# Nanobody substitutions against a nuclear transport factor 2-like protein

Target, nuclear transport factor 2-like from Comatulida: MTAANPDPSQLLAQQFTGYFYEKFQSNREQLAPLFEETSTMTFEGACFKGREQIMAKLMSLPMNMQRILSTADCQALDNTFFIVFIVGQVKSDDDHPHGFAETFLLKNVNGQISIMNSFFRLILHNV

Starting nanobody and first baseline, numbered sequentially: QVQLVESGGGLVQPGRSLRLSCAASGYTISNALVAWYRQAPGKQRELVASILAGEYTTYADSVKGRFTISRDNGKNTVYLQMNSLKPEDTAVYYCNVPLNDYWGQGTQVTVSS

Here is the predicted structure of the unmutated complex.
């Protein structure tokens, strides 16, 4: 691999965040298979465990909620686990864009990617 | 044992099409991140296309609109359809599973009059 090519973790970060945010906006229910029964999501401090609770929370969010201007970093822990850290802006309806940070712990088993853990936080002026 | 075997390369005239195949054995490529890279003589290897989670695809700017990546999970195979080929597309094309660092041996594509 020559020096100009992105490393595997960077490609995963770009592809996973693109996939996740596109489906979140356009066909959110298709995210369900990414979560396992043992997956956990912390969303603005509240904890949701398992596919059913996580998807219920995601489906409760505004349907036109979209991620704008995201930057992602990724580190491979080994050939199985990857940490993706995202900073960007989120917008819905008539609101001004707000900053956000989001982290995923991804698991790769035989090429199938799942989300084991995630964290989402708005970056607010008064927090 | 994991193997990725590329096929479908060859010598073609500009404007023609080729379809590359990447057949996997010892590894199931369903929903995996799979990429095609190419390397022309004297150039750095570059990402051409990638596919994740069924049909989420990306392309290098130089091939957008001309190349299409796809997969057939029944045949455990990923494809690169290359239309409107140009001399600048001449390179060795490699199939890759980035997260596991699996690479095929490559297949030569030569576009010339």
């Amino acid at each position: 691999m020559t020096a100009a090519n992105p490393d595997p973790s960077q490609l995963l970060a770009q592809q996973f965040t693109g996939y996740f945010y596109e489906k979140f906006q356009s066909n959110r229910e298709q995210l369900a298979p990414l979560f396992e029964e043992t997956s956990t999501m912390t969303f603005e401090g509240a904890c949701f465990k398992g596919r059913e609770q996580i998807m219920a929370k995601l489906m409760s969010l505004p349907m036109n909620m979209q991620r704008i201007l995201s930057t992602a970093d990724c580190q491979a822990l080994d050939n199985t686990f990857f940490i993706v850290f995202i900073v960007g802006q989120v917008k819905s309806d008539d609101d001004h864009p707000h900053g956000f940070a989001e982290t995923f712990l991804l698991k790769n088993v035989n090429g199938q990617i799942s989300i084991m853990n995630s964290f989402f936080r708005l970056i607010l002026h008064n927090v | 044992q994991v193997q990725l075997v590329e096929s479908g390369g060859g010598l073609v005239q500009p404007g023609r099409s080729l379809r590359l195949s990447c057949a996997a054995s010892g590894y199931t490529i369903s929903n995996a991140l799979v990429a095609w890279y190419r390397q022309a003589p004297g150039k750095q290897r570059e990402l051409v296309a990638s596919i994740l989670a069924g049909e989420y695809t990306t392309y290098a700017d130089s091939v957008k609109g001309r190349f299409t990546i796809s997969r057939d999970n029944g045949k455990n195979t990923v494809y690169l359809q290359m239309n409107s080929l140009k001399p600048e597309d001449t390179a060795v094309y490699y199939c890759n599973v980035p997260l596991n660092d699996y690479w095929g041996q490559g297949t030569q594509v030569t576009v010339s009059s």

All structures and outcomes here are computational predictions, judged at the interface rather than measured.

## CDR1 and CDR2

What happens with tyrosine in place of the binder's Thr28 and glutamate in place of Tyr56?

Prediction: The mutant greatly underperforms in silico and cannot be placed reliably. Thr28 (CDR1) only grazes target Asn110, whereas Tyr56 (CDR2) covers the target's helical Gln15, Gly18 and Tyr19, a surface that may suit a charge poorly.

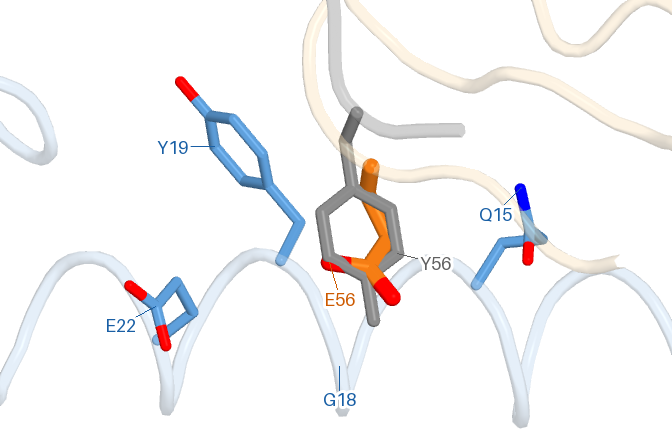
Glutamate (orange) in place of Tyr56 (gray), with target Gln15, Gly18, Tyr19 and Glu22 (blue). In every panel, a dashed line is a polar contact in that particular model; some don't hold up in repeat predictions, and the text doesn't count them.

What about valine in place of Ser30, leucine in place of Ile51 and isoleucine in place of Tyr56?

Prediction: Computed binding goes down, and the pose becomes uncertain. Ser30 and Ile51 scarcely reach the target, so losing Tyr56's broad ring is the likelier cause.

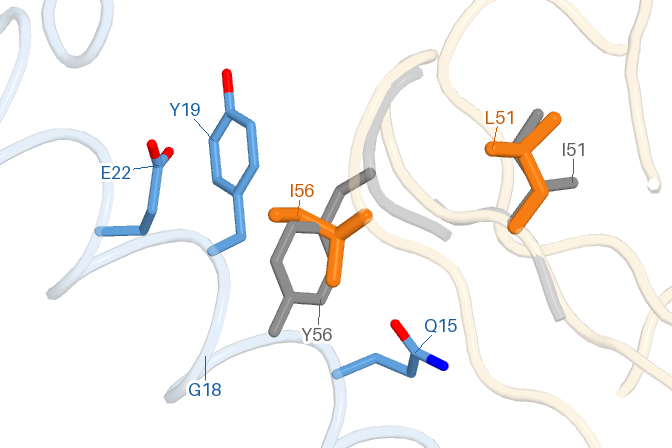
Isoleucine at 56 and leucine at 51, with target Gln15, Gly18 and Tyr19.

How does methionine fare in place of both Tyr27 and Ile51?

Prediction: Computed binding is about unchanged. Met27 retains packing against target Asn110. Binder positions 27 and 32 lose hydrogen bonds to target Gly111, but new ones may compensate: binder Asn100 to Gly111's backbone, and binder Tyr102 to Asn110.

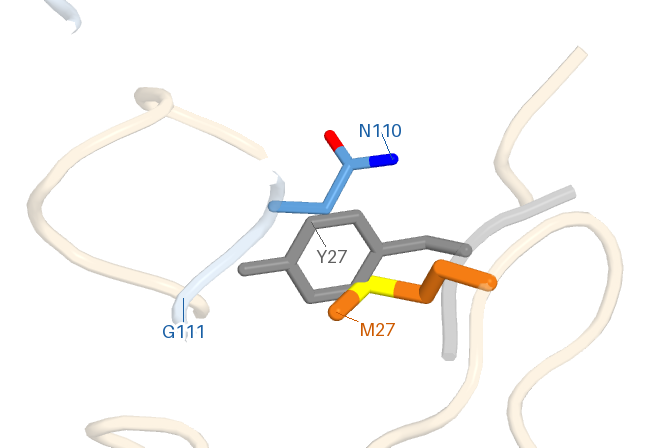
Methionine in place of Tyr27, with target Asn110 and Gly111.

What follows from isoleucine in place of Asn31, asparagine in place of Leu33 and glycine in place of Ser50?

Prediction: The modelled interaction gets much weaker, leaving no dependable pose. Asn31 is peripheral, but Leu33 rests against target Leu11, Leu12 and Gln15, and Ser50 hydrogen-bonds to that glutamine. Polar asparagine and tiny glycine probably cannot replace them.

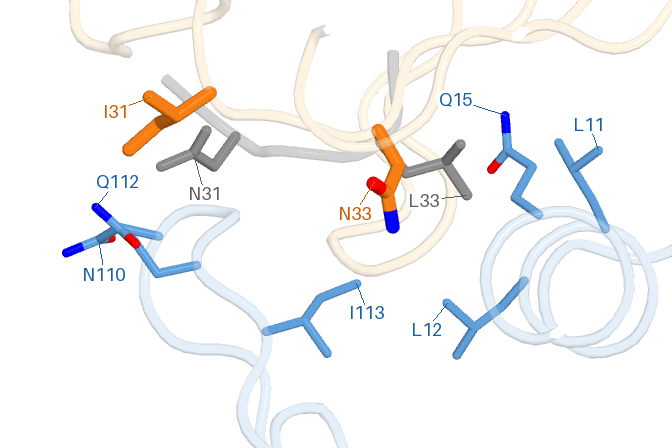
Asparagine at 33 and isoleucine at 31, with target Leu11, Leu12, Gln15 and Gln112.

And glutamate in place of both Leu33 and Ile51, with glycine in place of Ser50?

Prediction: Computed binding falls sharply, and placement is unreliable. Glycine again removes the hydroxyl serving target Gln15, while Glu33 would put a charge beside the target's leucines, plausibly at a cost.

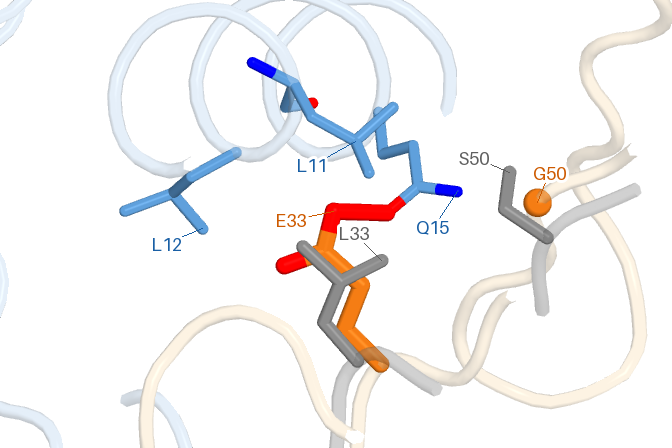
Glutamate at 33 and glycine at 50, with target Leu11, Leu12 and Gln15.

## Around the target's Gly111 loop

What does tyrosine do in place of both Thr28 and Ala32?

Prediction: This mutant underperforms heavily in silico, with no trustworthy pose. Ala32 lies against target Gly111, their backbones hydrogen-bonded. Such a close approach may leave no room for a ring, though Tyr28 could contribute.

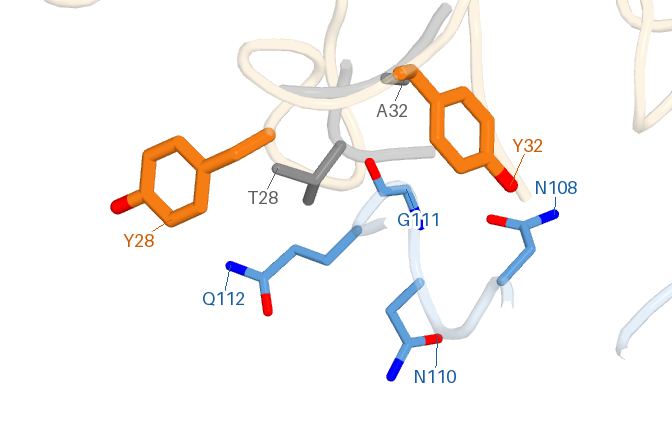
Tyrosines at 32 and 28, with target Asn110, Gly111 and Gln112.

How about tyrosine in place of Leu33 and glutamine in place of CDR3's Leu99?

Prediction: The modelled interaction weakens greatly, and its geometry is unresolved. Both binder leucines touch target Leu12, and Leu99 also meets target Pro8, Phe82 and Asn108. This largely nonpolar patch may resist bulk at 33, polarity at 99, or both.

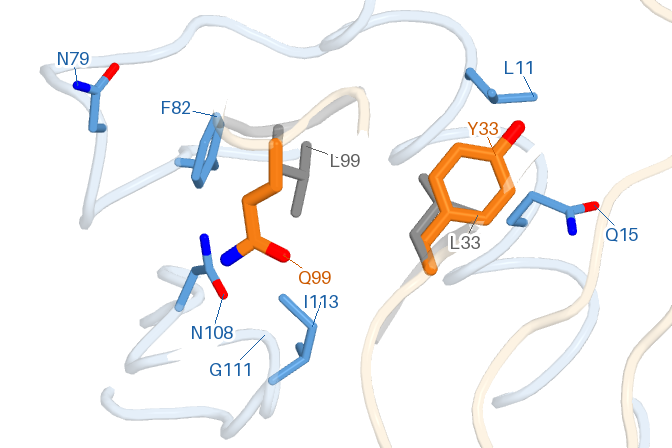
Glutamine at 99 and tyrosine at 33, laid onto the baseline pose, with target Leu11, Gln15, Phe82 and Asn108.

What results from threonine in place of Tyr27 and lysine in place of Asn100?

Prediction: Computed binding drops steeply, without a credible pose. Threonine may be too short to reach target Asn110 as tyrosine and methionine do, and the long, charged lysine may miss Asn100's hydrogen bond to target Asn108.

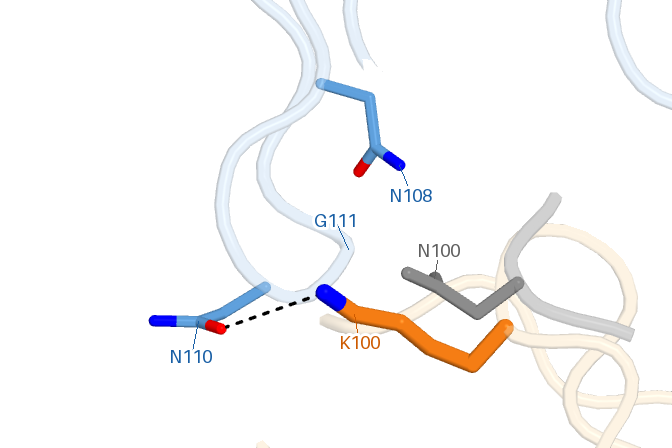
Lysine in place of Asn100, with target Asn108, Asn110 and Gly111.

What about threonine in place of Ala32, arginine in place of Ile51 and histidine in place of Thr58?

Prediction: The mutant underperforms by far in silico, its position uncertain. Branched threonine could crowd target Gly111. Ile51 and Thr58 merely brush target Gln15, so contacts say little about their share.

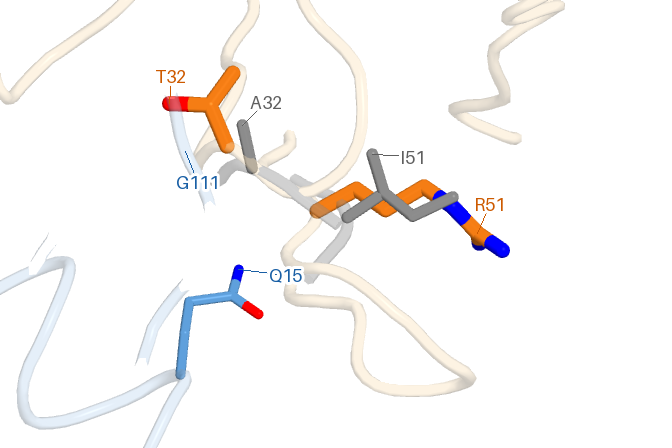
Threonine at 32 and arginine at 51, with target Gln15 and Gly111.

## The target's Gln15 helix and neighboring strands

How do leucine in place of Tyr56 and asparagine in place of Thr58 fare?

Prediction: The modelled interaction gets weaker. Leu56 still covers target Gln15, Gly18 and Tyr19, even adding a backbone hydrogen bond to Gln15, while position 58 stays marginal. These contacts do not explain the decline, though a flat ring may fit better.

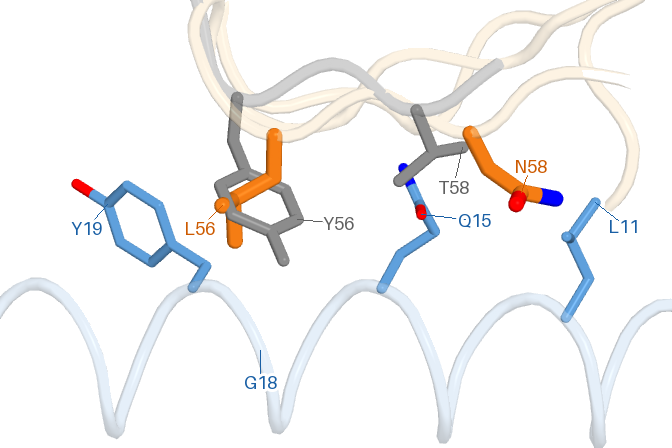
Leucine at 56 and asparagine at 58, with target Leu11, Gln15, Gly18 and Tyr19.

What happens with phenylalanine in place of Ile51, lysine in place of Tyr56 and threonine in place of Leu99?

Prediction: Computed binding goes far down, and no reliable pose emerges. The mutant gives up both the ring on the target helix and the leucine against target Leu12 and Phe82. Either loss could matter.

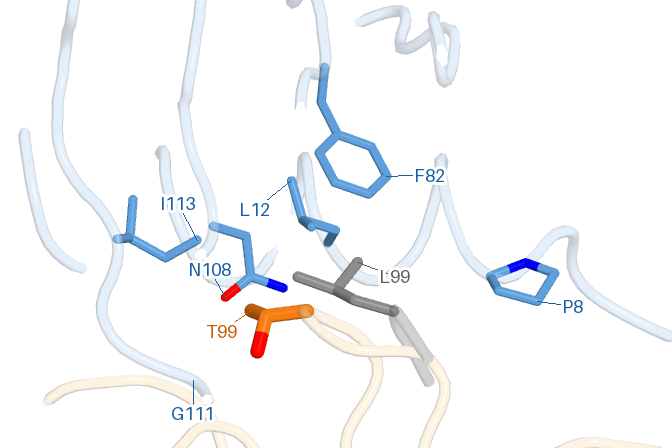
Threonine in place of Leu99, with target Pro8, Leu12, Phe82 and Asn108.

And threonine in place of Ser50, with glutamate in place of Asn100?

Prediction: This mutant outperforms the starting design in silico and becomes the baseline. Thr50 keeps the hydrogen bond to target Gln15 and adds packing there, presumably through its methyl group. Glu100 preserves the bond to target Asn108. Neither substitution can be credited alone.

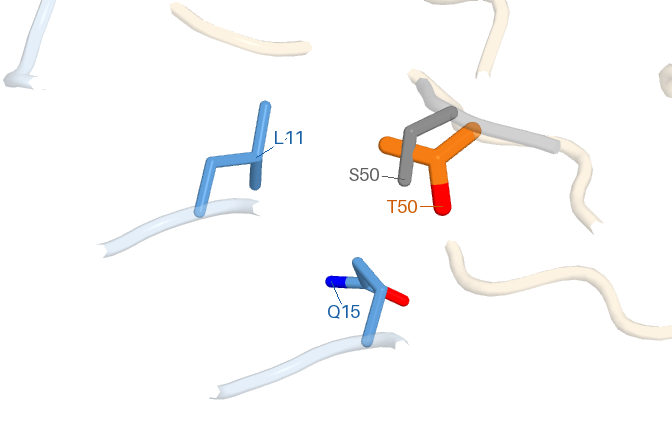
Threonine in place of Ser50, with target Leu11 and Gln15.

What follows from asparagine in place of Ser30 and isoleucine in place of Thr58?

Prediction: Computed binding holds roughly level, so the baseline stays. Asn30 only skims target Gln112. Thr58 hydrogen-bonds to target Gln15 in this baseline; isoleucine loses that bond but extends the packing to target Gln14, perhaps an even trade.

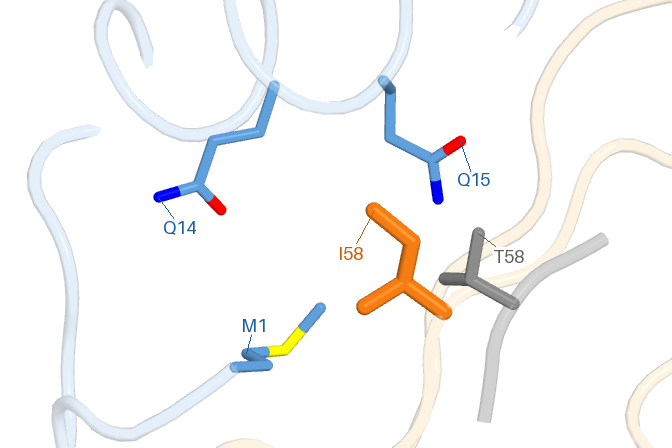
Isoleucine in place of Thr58, with target Gln14 and Gln15.

What about tryptophan in place of Tyr27 and asparagine in place of Leu52?

Prediction: The modelled interaction gets stronger, and both substitutions carry forward. Trp27 lies against target Asn110 and Gly111, without tyrosine's hydrogen bond. Asn52 gains a hydrogen bond to target Gln15 and contact with target Tyr19. Pairing two amides may help offset binder Leu33's lost packing against target Leu11 and Leu12.

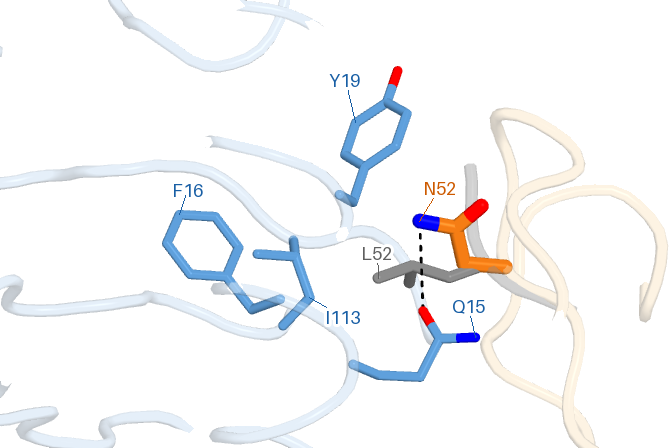
Asparagine in place of Leu52, with target Gln15, Phe16 and Tyr19.

How do serine in place of Thr50, tryptophan in place of Ala53 and isoleucine in place of Thr58 fare?

Prediction: Computed binding goes up, making this mutant the baseline. Ala53 has no steady contact, whereas Trp53 reaches target Leu12, Phe16, Tyr19, Leu34, Gln112 and Ile113. Ser50 still hydrogen-bonds to target Gln15 and touches target Leu11, while Ile58 meets target Gln14 and Gln15. A large ring filling a mostly hydrophobic site is the likeliest explanation, although it is never tested alone.

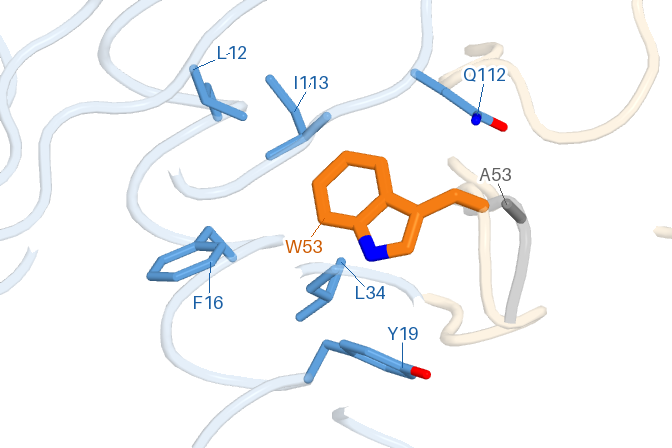
Tryptophan in place of Ala53, with target Leu12, Phe16, Tyr19, Leu34 and Ile113.

What results from leucine in place of Asn52 and threonine in place of Leu99?

Prediction: The modelled interaction gets far weaker, so neither is kept. Leu52 touches target Ile113 but forfeits the hydrogen bond to target Gln15. Thr99 retains target Phe82 and Asn108 while losing target Leu12, Gly111 and Ile113, suggesting it is too small and polar for this patch.

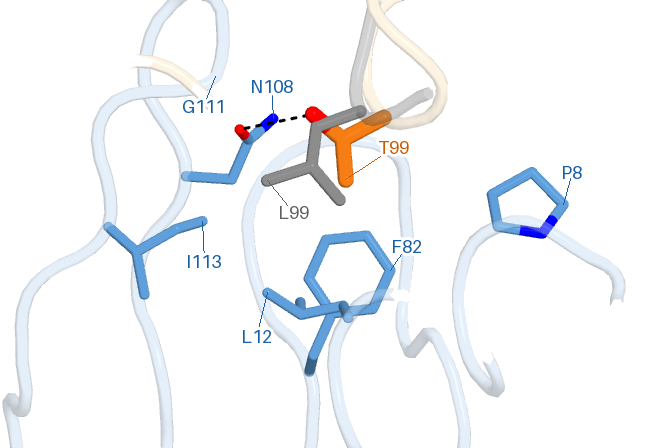
Threonine in place of Leu99, with target Leu12, Phe82, Asn108 and Ile113.

## The whole interface

The best design carries Trp27, Asn52, Trp53, Ile58 and Glu100, with Ser50 restored, and far outperforms the start in silico: QVQLVESGGGLVQPGRSLRLSCAASGWTISNALVAWYRQAPGKQRELVASINWGEYTIYADSVKGRFTISRDNGKNTVYLQMNSLKPEDTAVYYCNVPLEDYWGQGTQVTVSS

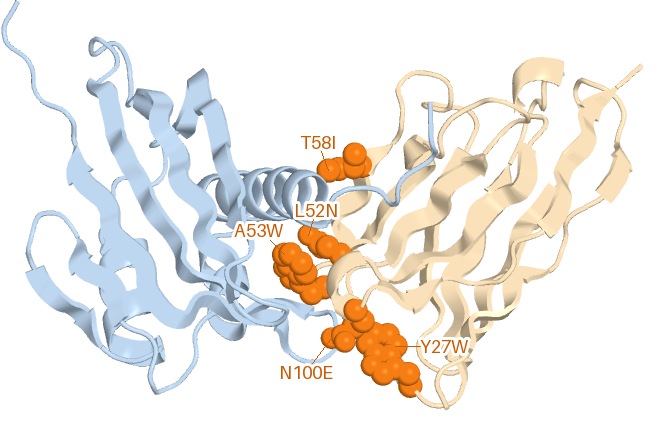
The final complex, target pale blue and binder pale orange, with substituted side chains as orange spheres.

The predictions favor a large aromatic at binder position 53 and leucine at 99, both against the hydrophobic surface around target Leu12 and Ile113. They favor compact hydrogen-bonding residues at 50 and 52 for target Gln15, tyrosine at 56 along the helix, and glutamate or asparagine at 100 for target Asn108. Position 27 accepts several large side chains beside target Asn110, and 58 accepts threonine or isoleucine.

Because every mutant combines substitutions, these preferences remain inferences. On that basis, the predictions favor avoiding bulk at 32, polar or aromatic replacements for Leu33, glycine at 50, charge at 51, loss of the ring at 56 and polar residues at 99.